User: The target is a CarD family transcriptional regulator from Eubacteriales.

Target sequence: MFQAGDVIVCGTHGVCRVECVGPLDGGGISRSGVEKGRIYYTLVPVYEKESVVFTPVDNQKIVIRPVLSREKALDLIDGMPTAEMLTITDEKRRETEYREALYACQAEALVKVLKTIYARRRTRLARGKKATDADSRYMKLAEDCLYGELAVSLGLERDQVRGFIRDRIGTAE

Starting nanobody, numbered sequentially: EVQLVESGGGVVQPGGSLRLSCVASRIISRLLLVAWYRQTPGNQRDWLATILPVGLKWYADSVKGRFTVSRDNAKNTVYLQMNSLRPEDTALYYCRDGLDGYWGQGTLVTVSS

Predicted complex (target, then binder):
Amino acid sequence: MFQAGDVIVCGTHGVCRVECVGPLDGGGISRSGVEKGRIYYTLVPVYEKESVVFTPVDNQKIVIRPVLSREKALDLIDGMPTAEMLTITDEKRRETEYREALYACQAEALVKVLKTIYARRRTRLARGKKATDADSRYMKLAEDCLYGELAVSLGLERDQVRGFIRDRIGTAE
Amino acid sequence: EVQLVESGGGVVQPGGSLRLSCVASRIISRLLLVAWYRQTPGNQRDWLATILPVGLKWYADSVKGRFTVSRDNAKNTVYLQMNSLRPEDTALYYCRDGLDGYWGQGTLVTVSS
């Protein structure tokens, strides 16, 4: 169970700070999906400070986990050249497969999404086609989550993460 | 493994100031995410401030405007500057490594006339 002051990963919200842990304000009067007597995390996305997320501490529908340690972040990066891509056999399910991998909210799953999209983008651009809107949207979501987490784990600004990865493993992603 | 050492505690009068330091006790550690807490006897540790890598930071309402967290990367040190101290700030102060969850041993701050 996390405590106030912790920095964690919360689903597709990415890296969040825990502002407090406890019941939300009072009675059943101010109900917005809030269950009386239940203990909630109050989370603030680190990179989107105007947002607040309330989620029960026992919510089983959203992944809440620690930010990767520096060692685990470096291991993830070192594994990127050989990481598997998503297997997309039905184009009608492509966005669903991306979304499911994002909702798994594991760093390895985010790597799979990004490798899949980067490879497809390169192939399409080489053939004179532009990136699809879906690939662009999911690339941004996965990059925001993964690079935001890696920035914390490695002690970098978010915009330094791509360069760090490139320098560590060469030009491959 | 990373271990943390707090220092800078002492006795001050109300309205005084102190600066606490948090350093890693092992060479391989780079202080990345550090949070400050305090504890009075018989109570839970209260969160005070957190500093992220590259200087992002935030504070508990109880200390906003009086306490400032900062870091000196060249010295691998995180500081807690405590101004306008009050008797209720008397506590054992801890730093914590937010990535691996290590605690320091604490440094005592006493605010009394």

Every structure and binding effect discussed here is computed rather than measured.

The first candidate is Leu52Arg, at a CDR2 leucine that only grazes target Val46. How does it fare?

Model: It is predicted to destabilize the complex severely, and no reliable binding mode emerges. A long, charged side chain probably fits poorly beside this nonpolar patch.

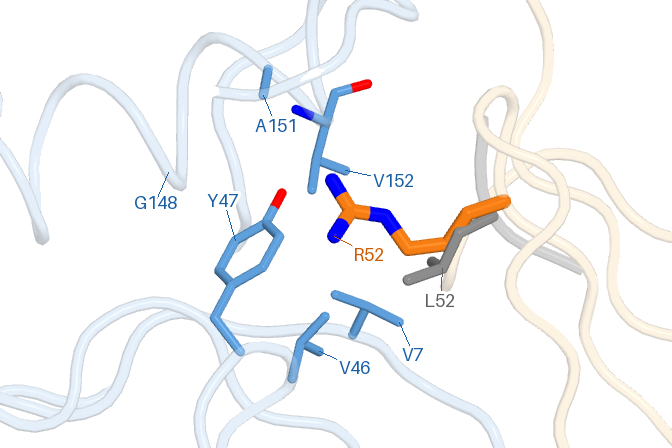
Leu52Arg laid onto the parent's pose near target Val7, Val46 and Val152, with the old side chain gray, the new one orange and target residues blue. In every panel, a dashed line is a polar contact in that particular model; the text follows the consensus of the predictions, so the two can differ.

User: What about Leu52Phe, which keeps that neighbor of target Val46 hydrophobic?

Model: This edit is predicted to be very harmful, leaving the binder's placement uncertain. Hydrophobicity alone seems insufficient, and the rigid ring may be too bulky.

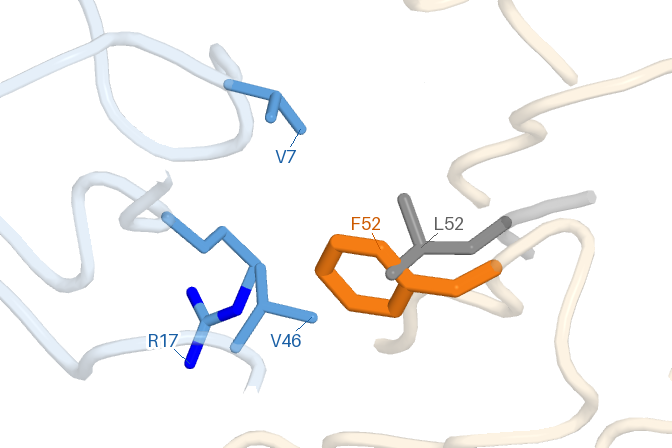
Leu52Phe with target Val7, Arg17 and Val46.

User: Binder Trp58, in CDR2, lies against target Val7 and Arg17, while Arg96, in CDR3, forms a salt bridge with target Asp6. What does Trp58Asp/Arg96Gln do?

Model: The pair is predicted to destabilize the complex greatly, with no dependable pose. It removes both a broad aromatic surface and a positive charge, so either edit could be responsible.

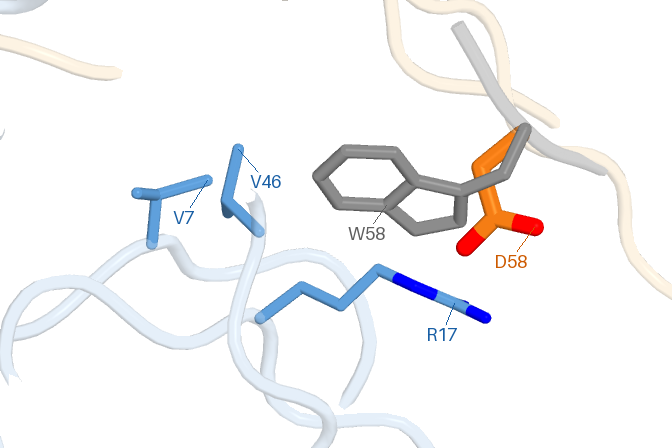
Trp58Asp laid onto the parent's pose, with target Val7, Arg17 and Val46.

User: And Leu52Trp, replacing the leucine that brushes target Val46?

Model: It is predicted to be strongly harmful, and the binder finds no convincing position. All three replacements are larger than leucine, which suggests limited room here.

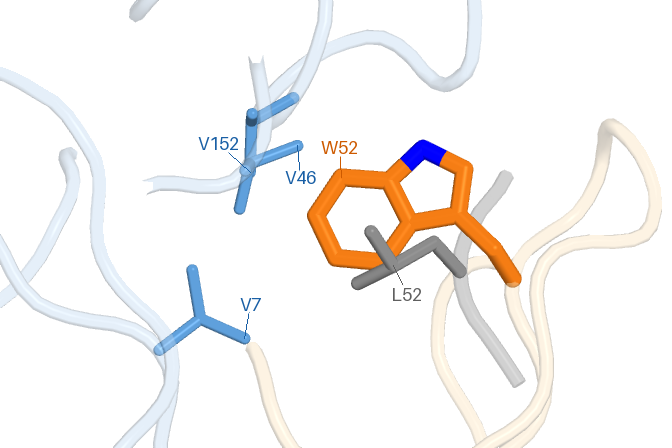
Leu52Trp with target Val7, Val46 and Val152.

User: How does Arg96His do, at the salt bridge to target Asp6?

Model: It is predicted to destabilize the complex sharply, leaving the binding mode unresolved. Histidine is shorter and mostly neutral, so it probably cannot replace the ion pair.

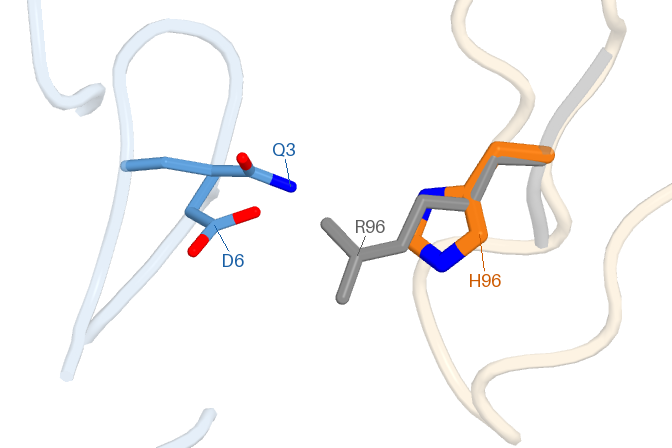
Arg96His with target Gln3 and Asp6.

User: Binder Leu32, in CDR1, rests against target Arg70. What happens with Leu32Val?

Model: The edit is predicted to be harmless, though it offers no clear gain, and the parent sequence stays. Valine only skims target Val152 through Gly155, while binder Leu99 picks up target Ser153. Leucine's contact with Arg70 appears dispensable.

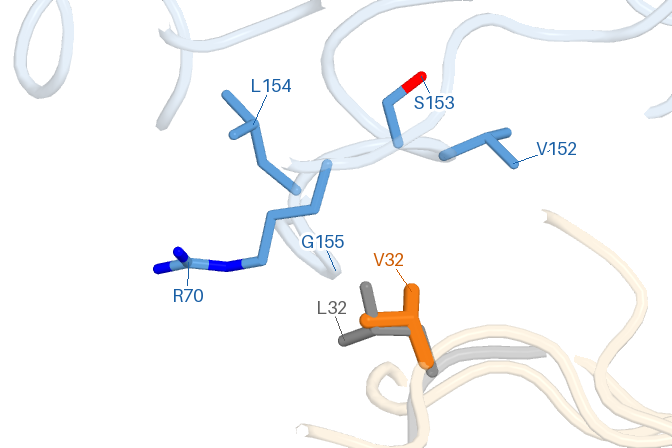
Leu32Val with target Arg70 and Val152 through Gly155.

User: What about Arg96Gln alone, at the residue paired with target Asp6?

Model: Even alone, it is predicted to be very harmful and yields no trustworthy pose. Glutamine can form hydrogen bonds but is uncharged, so the charge likely matters. This edit could account for the Trp58Asp/Arg96Gln result, leaving the effect of Asp58 unknown.

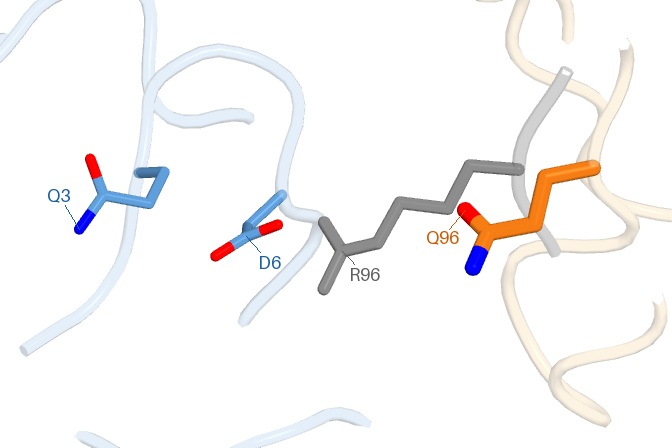
Arg96Gln with target Gln3 and Asp6.

User: Binder Ser29, in CDR1, has no consistent contact with the target. How does Ser29Phe fare?

Model: It is predicted to stabilize the complex and joins the parent sequence. Phenylalanine makes no lasting target contact either, but binder Trp58 trades target Val7 for Val46, and binder Leu99 gains target Ser153. The effect may be indirect, perhaps through loop shape, since the contacts do not readily explain it.

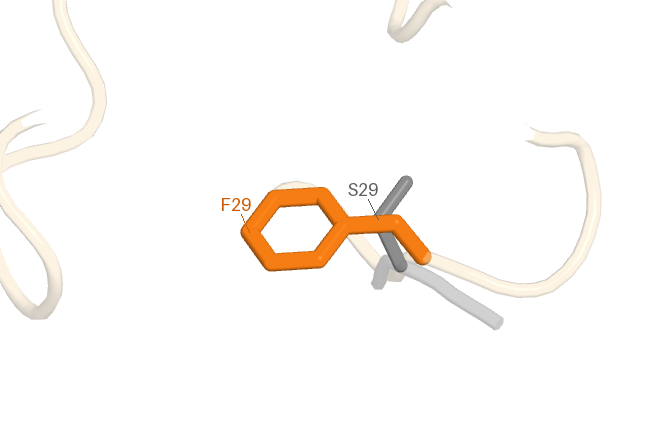
Ser29Phe, with no target residue close enough to be drawn.

User: Arg96Thr/Leu99Gln changes two CDR3 residues: the partner of target Asp6, and a leucine touching target Val67 and Ser153. What is the result?

Model: Together they are predicted to destabilize the complex drastically, and the pose becomes unreliable. Losing the charge at 96 may be enough, so this says little about glutamine at 99.

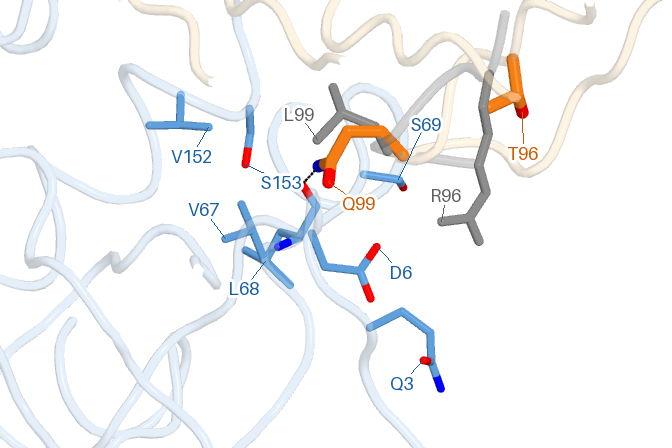
Arg96Thr/Leu99Gln with target Asp6, Val67 and Ser153.

User: Binder Pro53, in CDR2, sits against target Gly155. What does Pro53Ile do?

Model: It is predicted to be very helpful and is carried into the parent sequence. Isoleucine meets the same Gly155, so no new partner explains the gain. It may cover the glycine's exposed backbone better, or removing proline may let the loop settle.

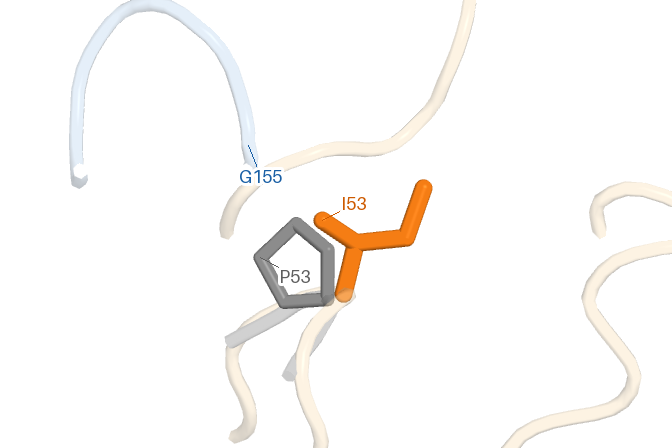
Pro53Ile with target Gly155.

User: Ile53Val/Leu56Trp alters that contact with target Gly155 and a CDR2 leucine that lightly touches target Val46 and Tyr47. How does it compare?

Model: This candidate is predicted to be harmful. Valine still meets Gly155, tryptophan presses more fully against Val46 and Tyr47, and binder Trp58 regains target Val7. The added contacts do not explain the decline, which could come from reduced coverage at 53 or crowding at 56.

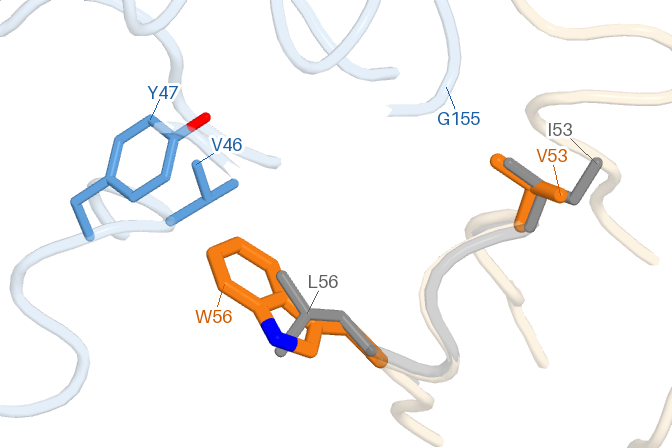
Ile53Val/Leu56Trp with target Val46, Tyr47 and Gly155.

User: Binder Val54, in CDR2, contacts target Leu156 and Glu157, and Asp100, in CDR3, just reaches target Ser69. What about Val54Phe/Asp100Asn?

Model: The combination is predicted to destabilize the complex substantially. Both new residues keep the same partners, and binder Trp58 again picks up target Val7, so the contacts offer no clear cause. Extra bulk at 54 or the lost charge at 100 might be responsible.

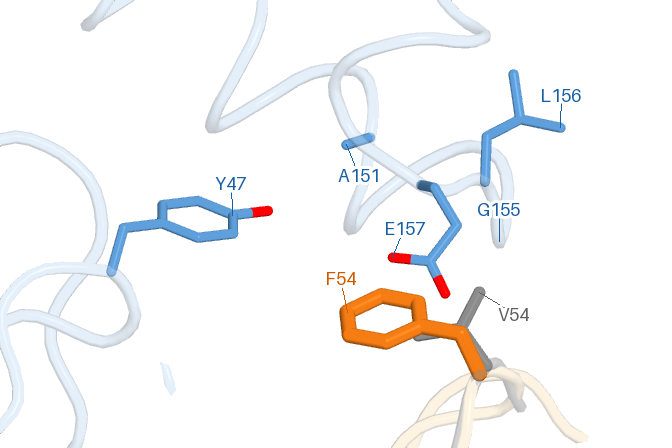
Val54Phe with target Tyr47, Leu156 and Glu157.

User: Ile53Tyr/Arg96Lys changes the residues facing target Gly155 and Asp6. What happens?

Model: The pair is predicted to be helpful, and both edits enter the parent sequence. Tyrosine lies against Gly155 and lysine preserves the salt bridge to Asp6. Binder Leu52 gains target Val152, while binder Leu32 loses a contact with target Leu154. A flat ring may suit the glycine surface, and lysine supplies the charge that histidine, glutamine and threonine lack, but neither edit can be credited separately.

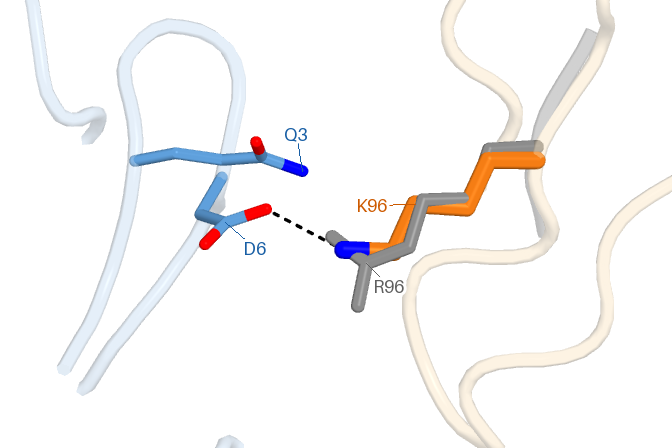
Arg96Lys with target Gln3 and Asp6.

User: With binder Leu52 now nestled against target Val152, how does Leu52Arg fare?

Model: Here too it is predicted to be very harmful. Arginine forms a salt bridge with target Glu48, but the binder shifts and its Thr50 loses the hydrogen bond to the backbone of target Gly5. The new ion pair apparently cannot make up for the disturbed fit.

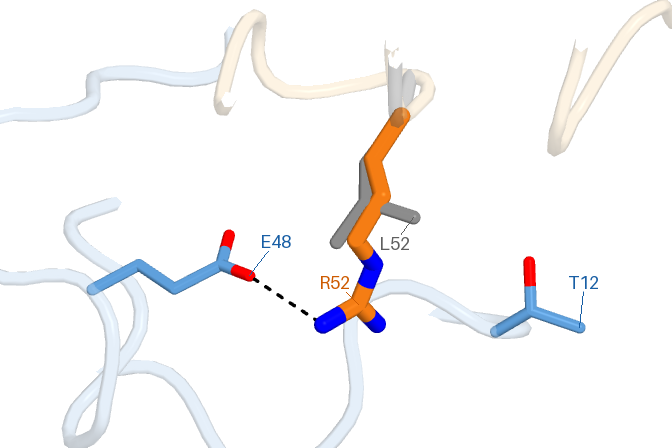
Leu52Arg, with the parent laid onto the new pose, near target Thr12 and Glu48.

User: Binder Trp58 now leans on target Arg17 and Val46. What does Trp58Leu do?

Model: It is predicted to destabilize the complex severely, with no credible pose. Leucine probably cannot span both residues or offer arginine the broad aromatic face that tryptophan does.

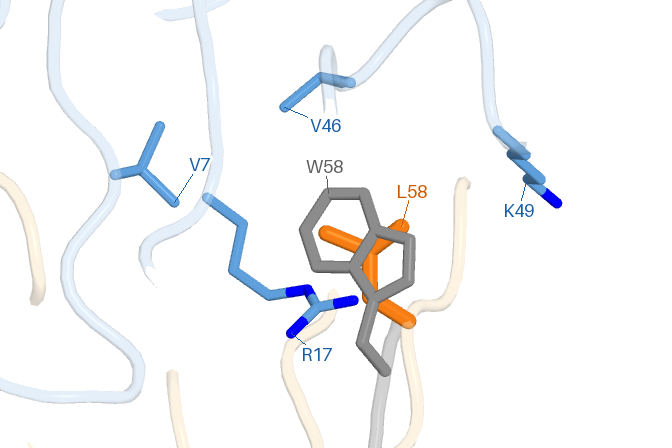
Trp58Leu with target Val7, Arg17, Val46 and Lys49.

User: And Val54Pro/Trp58Phe, where the valine meets target Leu156 and Glu157, and the tryptophan meets target Arg17 and Val46?

Model: These edits are predicted to be strongly harmful. Proline keeps only Glu157 and phenylalanine only Arg17. Binder Arg30 and Asp61 move away from the like-charged target Arg70 and Glu19, yet that seems not to compensate. The lost hydrophobic contacts are a plausible cause, though the two edits cannot be separated.

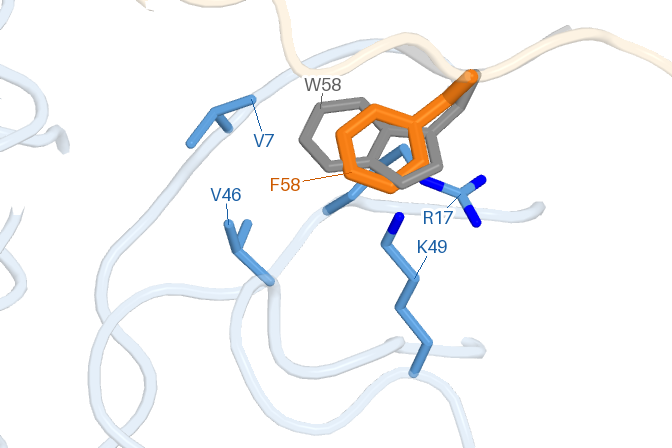
Trp58Phe with target Val7, Arg17, Val46 and Lys49.

User: Which design is best overall, and what does this target want from a binder?

Model: The best carries Ser29Phe/Pro53Tyr/Arg96Lys. It is predicted to stabilize the complex far more than the starting nanobody does, and its interface is modelled with confidence.

Final sequence: EVQLVESGGGVVQPGGSLRLSCVASRIIFRLLLVAWYRQTPGNQRDWLATILYVGLKWYADSVKGRFTVSRDNAKNTVYLQMNSLRPEDTALYYCKDGLDGYWGQGTLVTVSS

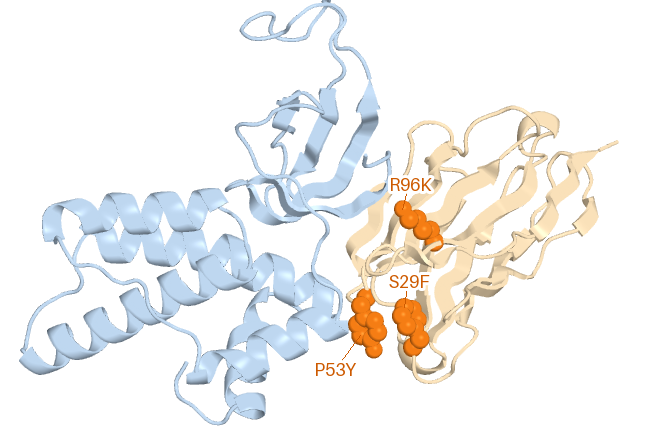
The whole final complex, with the target pale blue, the binder pale orange and the side chains that differ from the start as orange spheres.

The predictions favor a positive charge at binder position 96, arginine or lysine, facing target Asp6. In CDR2 they favor leucine at 52 beside target Val152, tryptophan at 58 across target Arg17 and Val46, and isoleucine or tyrosine at 53 over target Gly155, with tyrosine seen only alongside Lys96. Valine is the safest choice at 54, against target Leu156 and Glu157, although its replacements appear only in pairs. Phenylalanine at 29 is favored without direct contact, and position 32 accepts leucine or valine.

The modelled interface also includes hydrogen bonds from binder Tyr37 and Thr50 to the backbone of target Ala4 and Gly5, respectively, with binder Trp47 covering the same stretch, though none of these is edited. The predictions argue against neutral residues at 96, bulkier or positively charged ones at 52, smaller ones at 58, and new contacts that displace the binder from this pose.